This site on a rhodanese domain-containing protein from Spiroplasma asks a binder to handle several kinds of chemistry in a small space. A loop offers its backbone for hydrogen bonding, an arginine lies close to an acidic side chain, and nonpolar and aromatic groups are scattered around them. Covering such a surface means displacing water from polar groups that then need new partners.

Target sequence: MYITKEEYSKDPSKYFTLDVRTAIEFKVLPHFDWAINIEMDKFLKNYKSFLDEHNIENKPIVVVCNAGNRSGQTALFLIEKGYDAKTLQGGVYHYTKQKIS

Starting binder, a helical miniprotein of 76 residues: SVKRRYVRQLKSYVRELRRTGDNRRIKRIFRRIVQRFAREAGPAQDTVYLELQDLVDSFDTMTPDAIQALLDDVEQ

A model of the two together, with the target as the first chain:
């Protein structure tokens, strides 16, 4: 259900990276520049259309948030719906400190 | 509302954090307040609880300014 920072960092482009934090959090806190941001409530309400619009196909999904609480719940939801989904263990924080672009 | 009461309580401790720099003590206070919020608010506020728990679990990586901004956003 989760992916370690070590495994994720090998090649983040292998995954569709979904940042389920609020827009304010994504703006003011460190984030992956390649991640697509949509807050958890909005995503859960319309997840199928959102994912179809981004053409994820069978690409594994990695869901992230600050520490993994929201993204863990989101990943479980997606797994129950039949997607290949994982949460980044420890969230964006435990990933090596990165400069905000 | 229950959310606003608890978030305002958390915000008062951001001021204390700025004044004292006592990160560990304030984090423990935040954890206790968020736990109490979870018990009082019930499942209808699950998303807010997860957001606040994320804040607690990432507390050590945030500046007081970032914590303040997140709490201002949650309060709305």
């Amino acid at each position: 259900m989760y992916i370690t920072k070590e495994e994720y960092s090998k090649d983040p482009s292998k995954y569709f990276t979904l940042d389920v934090r609020t827009a304010i959090e994504f703006k003011v806190l460190p984030h992956f520049d390649w991640a697509i941001n949509i807050e958890m409530d909005k995503f859960l309400k319309n997840y199928k259309s959102f994912l179809d619009e981004h053409n994820i196909e069978n690409k594994p999904i990695v869901v992230v948030c600050n520490a993994g609480n929201r993204s863990g719940q989101t990943a479980l939801f997606l797994i129950e719906k039949g997607y290949d989904a994982k949460t980044l263990q420890g969230g964006v924080y435990h990933y090596t400190k990165q400069k905000i672009s | 509302s229950v959310k606003r009461r608890y978030v305002r309580q958390l915000k008062s401790y951001v001021r204390e954090l700025r004044r004292t720099g006592d990160n560990r003590r304030i984090k423990r206070i935040f954890r206790r307040i968020v736990q109490r919020f979870a018990r009082e608010a019930g499942p209808a506020q699950d998303t807010v609880y997860l957001e606040l728990q994320d804040l607690v679990d990432s507390f050590d990586t945030m500046t007081p300014d970032a914590i303040q901004a997140l709490l201002d956003d949650v309060e709305q």

All structures and binding outcomes here are computed, and none has been measured. In the starting design, the binder's helix 3 lies across the target's C65 to R70 segment, the following loop reaches target Y93 and L29, and helix 4 meets target I24 and E25.

## Design 1: D54N

Binder D54, in helix 3, rests against target C65, N66 and N69. It hydrogen-bonds to the backbone of A67, G68 and N69 and to the N69 side chain, and forms a salt bridge with R70. Versus the starting design, the D54N variant is predicted to be a far weaker binder. No reliable bound arrangement emerges. Asparagine keeps nearly the same shape but loses the charge and trades an acceptor oxygen for a donor, which suggests that the target loop needs a carboxylate.

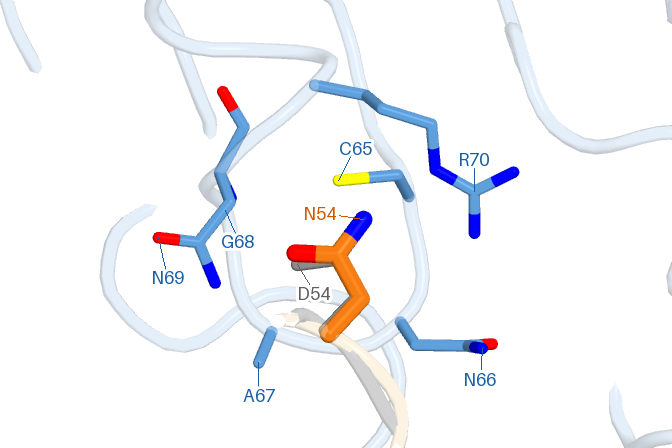
D54N laid onto the earlier design's pose, with the old side chain in gray, the new one in orange and target residues C65 to R70 in blue. In every panel, a dashed line is a polar contact in that particular model; the discussion ignores those that don't recur across predictions.

## Design 2: D54G

D54G removes the binder side chain that engages the target loop and R70. The predicted binding outlook is strongly negative against the best design so far, still the starting sequence. The binder cannot be placed with confidence. Glycine offers nothing to replace the carboxylate's bonds, and it may also loosen helix 3.

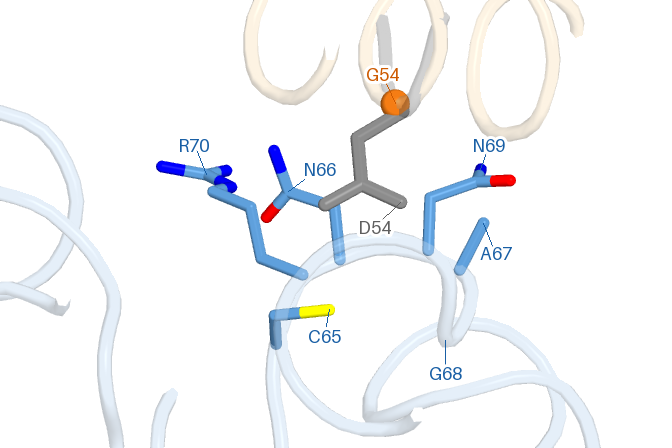
D54G overlaid on the earlier pose, beside target residues C65 to R70.

## Design 3: D54M

D54M puts a long, flexible thioether where the binder's aspartate bonds to the target backbone. Relative to the best design so far, it is expected to weaken the association greatly. Its contacts are uncertain, but methionine would probably cover the loop's polar groups without satisfying them.

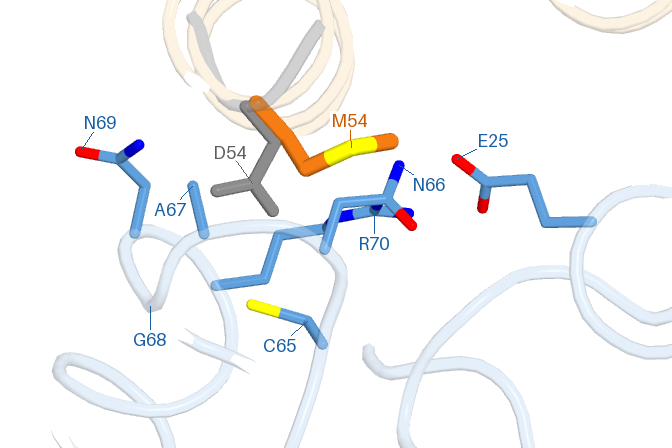
D54M superimposed on the earlier pose, with target E25 and C65 to R70.

## Design 4: E51D

Binder E51, in helix 3, lies against target R70 and close to the like charge of target E25. E51D shortens it while keeping the acid. The computed outcome is a much less stable complex, with no dependable pose. Aspartate favors helices less than glutamate and has less carbon chain to lay against R70, and either could contribute.

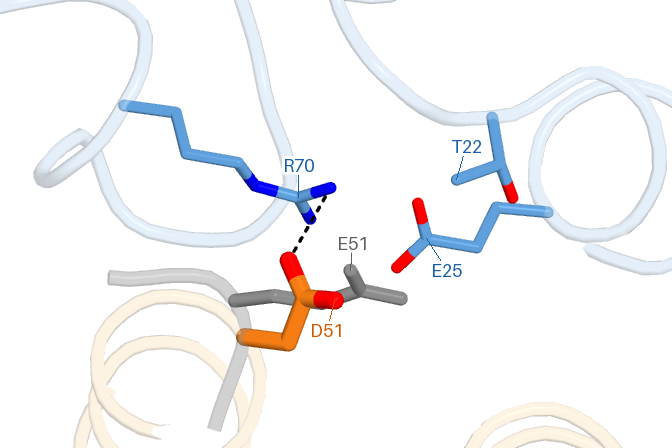
E51D shown with target T22, E25 and R70.

## Design 5: D60F

Binder D60, in the loop after helix 3, only grazes target Y93, and D60F gives it an aromatic ring. Versus the best design so far, this variant is predicted to be the weaker binder. Its placement is too uncertain to show any pairing of rings. One possibility is that a marginal loop position like this is better served by a polar group.

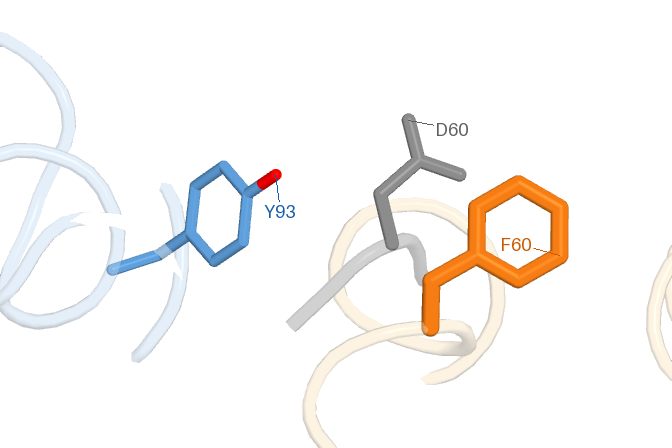
D60F beside target Y93.

## Design 6: D54V

D54V places a small, branched hydrocarbon at the binder position that pairs with target R70 and the adjoining loop. The modelled binding outlook is strongly negative, and no convincing complex forms. Valine's side chain cannot accept hydrogen bonds, so being roughly the size of aspartate is apparently of little use.

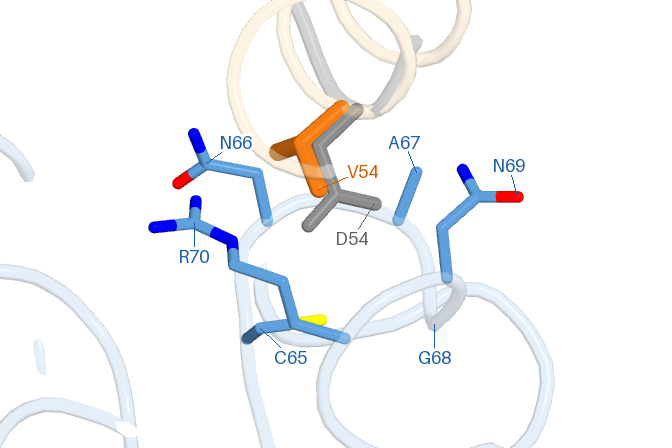
D54V laid onto the earlier pose, among target residues C65 to R70.

## Design 7: T47K

Binder T47, in helix 3, touches target D41 and hydrogen-bonds to it. T47K brings a positive charge toward that acid. Relative to the best design so far, the mutation is predicted to weaken the association. There is no trustworthy pose in which to look for a salt bridge. Threonine's short reach may suit this spacing better than a long, mobile lysine, despite the complementary charge.

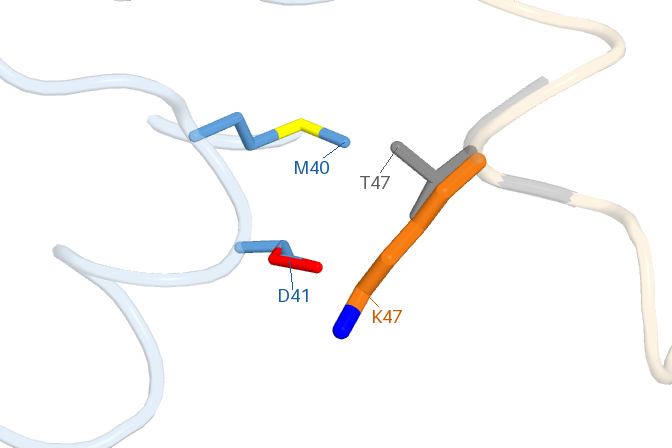
T47K with target M40 and D41.

## Design 8: D73M

Binder D73, in helix 4, leans on target I24, and D73M offers that nonpolar residue a nonpolar partner. In the prediction, the mutation greatly destabilizes the complex. The binder's position is unresolved, so contacts cannot explain the loss. The longer side chain may be hard to accommodate here.

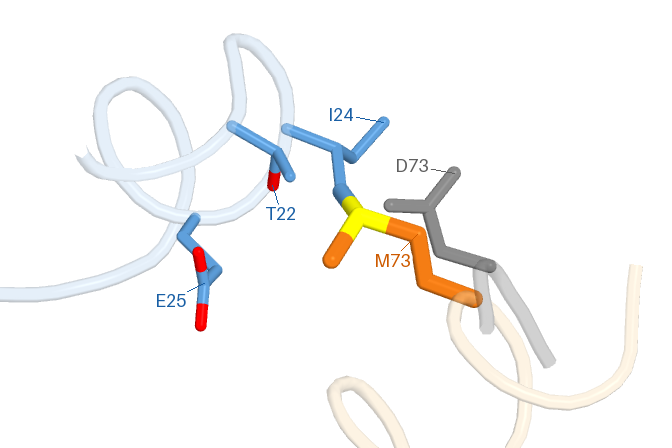
D73M near target T22, I24 and E25.

## Design 9: D57F

Binder D57, about a helical turn beyond D54, hydrogen-bonds to target N69. D57F exchanges its acid for a phenyl ring. Against the best design so far, the variant is expected to bind more weakly. No clear binding mode appears. Phenylalanine cannot keep the hydrogen bond and adds bulk, and this design does not separate the two effects.

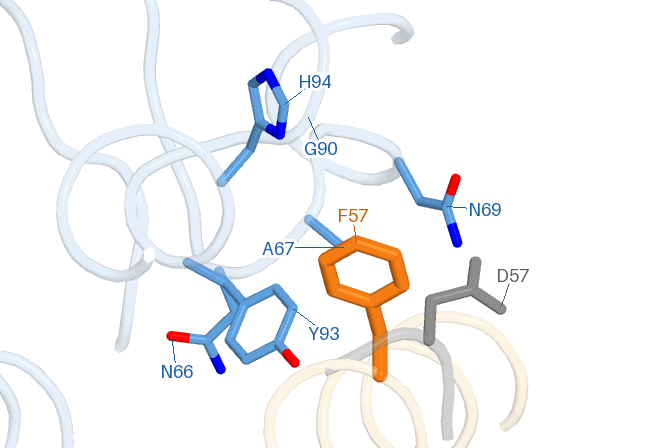
D57F with target N66, A67, N69, G90, Y93 and H94.

## Design 10: D54I

D54I replaces the binder's loop-binding carboxylate with a branched side chain one carbon larger than valine. Its computed binding outlook is strongly unfavorable, and the docking is again uncertain. Extra nonpolar surface does not seem to compensate for the hydrogen bonds and salt bridge that aspartate supplies.

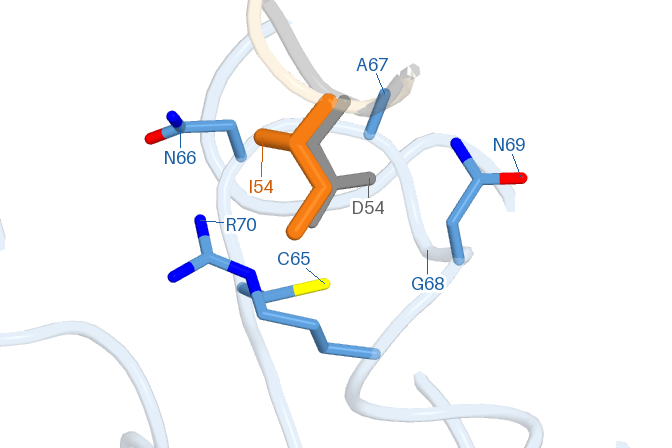
D54I overlaid on the earlier pose, next to target residues C65 to R70.

## Design 11: D54Q

D54Q offers a longer, neutral amide to the target backbone and R70, the partners of binder D54. Relative to the best design so far, it is predicted to weaken the association sharply. No settled pose results. Taken with asparagine, glutamine suggests that polarity alone is insufficient and that the negative charge matters.

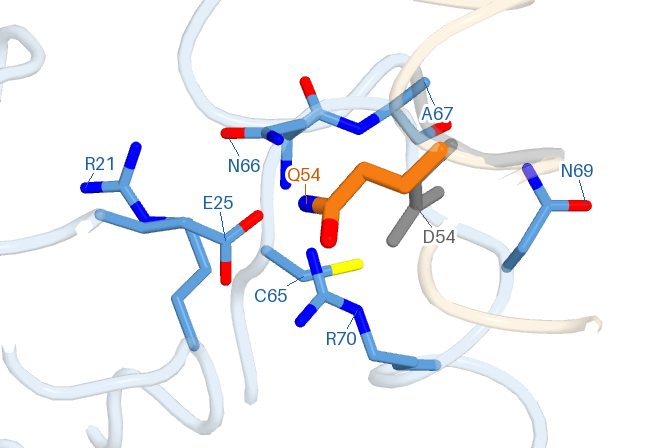
D54Q superimposed on the earlier pose, with target R21, E25, C65, N66, A67, N69 and R70.

## Design 12: E51A

E51A trims the binder glutamate that lies against target R70 and near E25 to a methyl group. The predicted outcome is a complex of about unchanged stability, and the mutation is not carried forward. A51 still touches R70, and the like-charge pairing is gone. Elsewhere, binder T47 gains contact with target M40, and binder D73 with target T22. Relief from repulsion may be offset by having less side chain to set against the arginine.

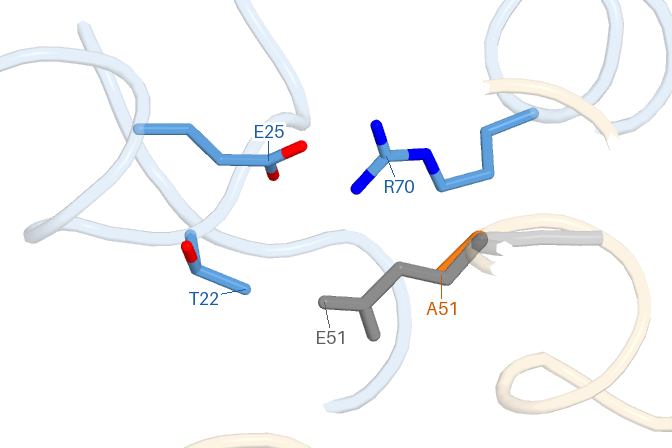
E51A beside target T22, E25 and R70.

## Design 13: D73L

D73L swaps the binder aspartate next to target I24 for a hydrocarbon with similar branching. Versus the best design so far, the variant is predicted to be the weaker binder. Its contacts cannot be read reliably. Leucine and methionine together suggest that bulky nonpolar groups suit this position poorly, even with an isoleucine opposite.

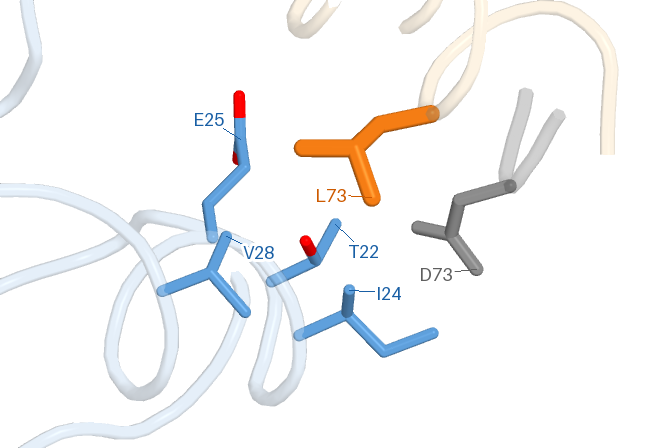
D73L with target T22, I24, E25 and V28.

## Design 14: D73G

D73G removes the same binder side chain from its place against target I24. The computed binding outlook is roughly neutral, so the starting sequence remains the best design so far. G73 just brushes target T22 and I24, and binder E51 no longer sits close to target E25. The aspartate's contact appears dispensable, although reduced repulsion at E51 could be masking a cost.

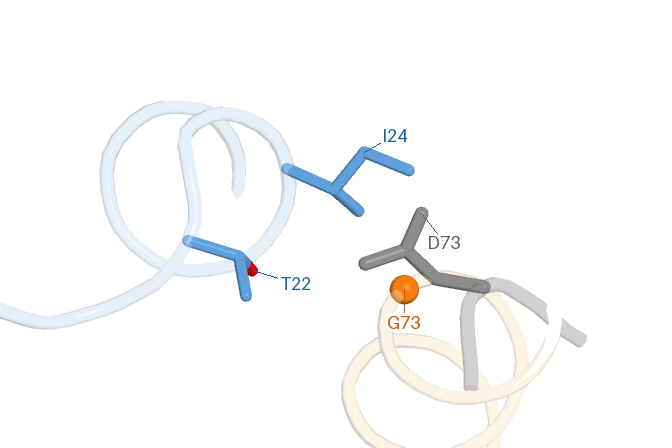
D73G near target T22 and I24.

## Design 15: L70N

Binder L70, in helix 4, rests on target E25, and L70N substitutes a polar amide. Relative to the best design so far, it is expected to weaken the association severely. The model finds no firm placement for the binder. Nonpolar bulk is probably needed here, whether to cover the target or to hold helix 4 against the rest of the binder.

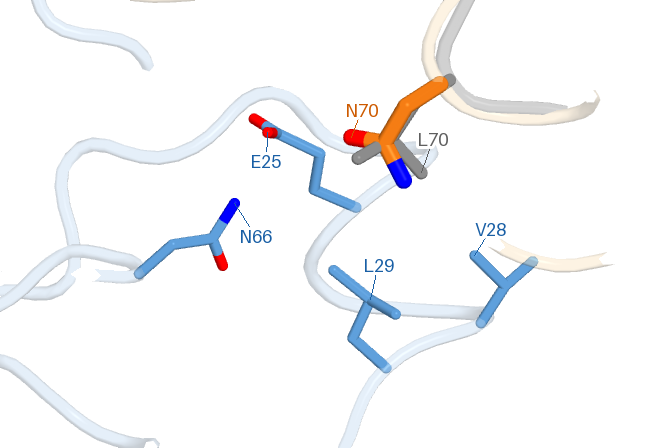
L70N laid onto the earlier pose, with target E25, V28, L29 and N66.

## Design 16: E51L

E51L puts a sizeable hydrocarbon in place of the binder glutamate beside target R70 and E25. The mutation is predicted to stabilize the complex greatly, and this becomes the best design so far. L51 keeps the contact with R70, and binder T47 gains one with target M40. That gain and the loss of repulsion also occur with alanine, so they are unlikely to be the whole explanation. Leucine probably adds a fuller fit against the arginine's side chain while still favoring the helix.

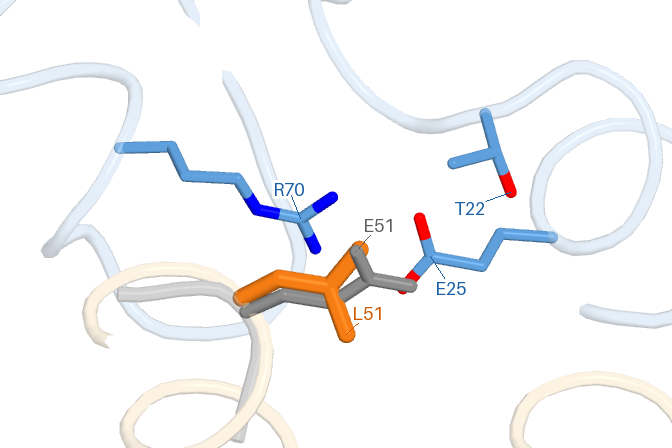
E51L shown with target T22, E25 and R70.

## Design 17: T61G

With E51L retained, T61G removes a side chain in the binder's loop that lies against target Y93. Versus the best design so far, the variant is predicted to be a much stronger binder, and the mutation is carried forward. G61 makes only glancing contact with Y93, so the contacts do not explain the gain. Glycine may let the loop adopt a backbone shape that is strained with threonine.

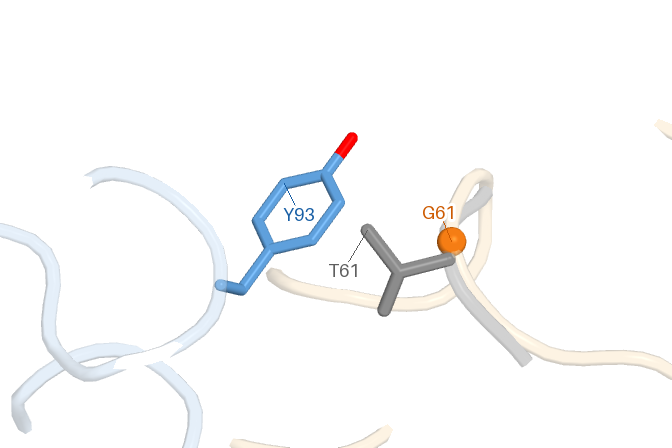
T61G beside target Y93.

## Design 18: L51D

In the design carrying E51L and T61G, L51D replaces the binder leucine on target R70 with a short acid. The predicted binding outlook is strongly negative, and leucine stays. D51 touches R70 and forms a salt bridge with it, but binder D54 loses its hydrogen bond to the backbone of target G68. The new ion pair apparently fails to repay the loss of leucine's nonpolar surface, and it may disturb the neighboring aspartate by competing for the same arginine.

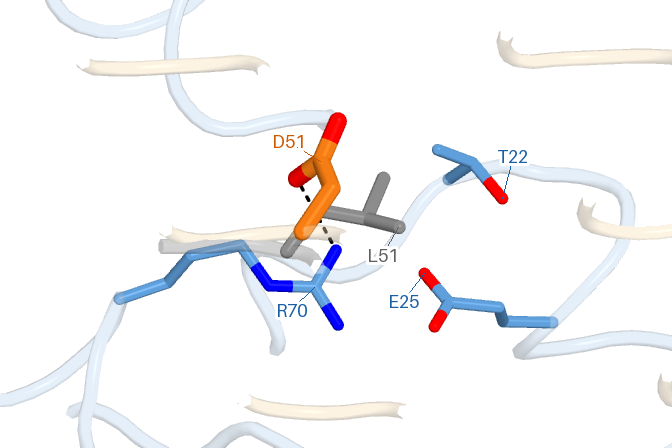
L51D with target T22, E25 and R70.

## Design 19: L70I

Also made with E51L and T61G in place, L70I moves the branch point of the binder side chain that rests on target E25. Relative to the best design so far, it is predicted to strengthen the association, and it is kept. I70 retains the E25 contact and also reaches target V28 and L29. Considered alongside asparagine, this suggests that the position needs a hydrocarbon and that isoleucine's shape fits the patch better than leucine's.

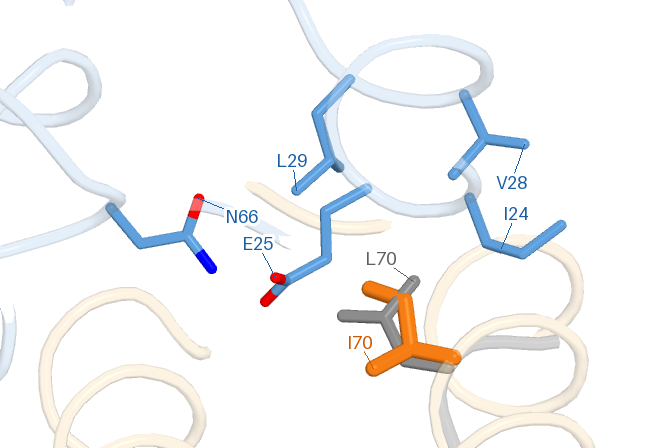
L70I among target I24, E25, V28, L29 and N66.

## The resulting binder

The best design overall is design 19, which combines E51L, T61G and L70I. It is predicted to bind far better than the starting design, and its interface is modelled with confidence.

Final sequence: SVKRRYVRQLKSYVRELRRTGDNRRIKRIFRRIVQRFAREAGPAQDTVYLLLQDLVDSFDGMTPDAIQAILDDVEQ

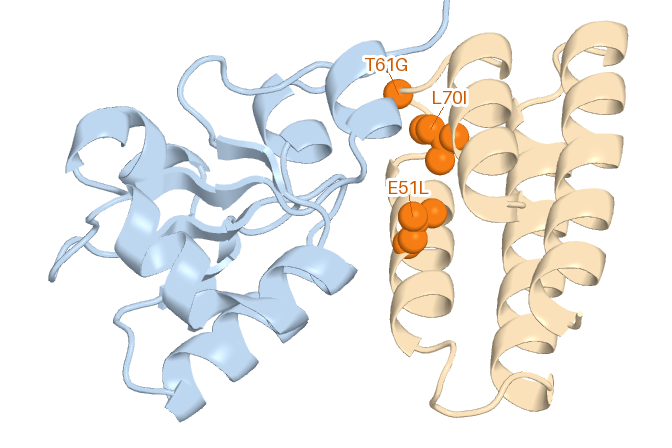
The whole final complex, with the target in pale blue, the binder in pale orange and the side chains that differ from the start as orange spheres.

## What this target wants

Above all, the predictions favor an aspartate at binder position 54, where it can hydrogen-bond to the backbone of target A67 to N69 and pair with R70. Every replacement tried, whether an amide, a nonpolar side chain or glycine, is predicted to bind far more weakly. Short polar side chains are favored on either side along helix 3, with T47 bonding to target D41 and D57 to target N69.

Next to this polar center, the predictions favor nonpolar side chains of the appropriate shape: leucine at binder position 51 against target R70, and isoleucine at 70 against target E25, V28 and L29. In the binder's loop they prefer glycine to threonine at 61. Binder L50 also lies across target M40, N69, R70 and Q73, while binder Q53, S58 and M62 meet target N69, Y93 and L29 respectively, though preferences at these positions are untested.

The predictions argue against aspartate at binder position 51, even when it makes a salt bridge, and against lysine at 47, asparagine at 70, phenylalanine at 57 or 60, and methionine or leucine at 73, where aspartate and glycine do about equally well. A nearby opposite charge or nonpolar residue on the target is therefore an unreliable guide by itself. The favored binder keeps D54 seated in the target loop and reserves its added nonpolar contact for positions 51 and 70.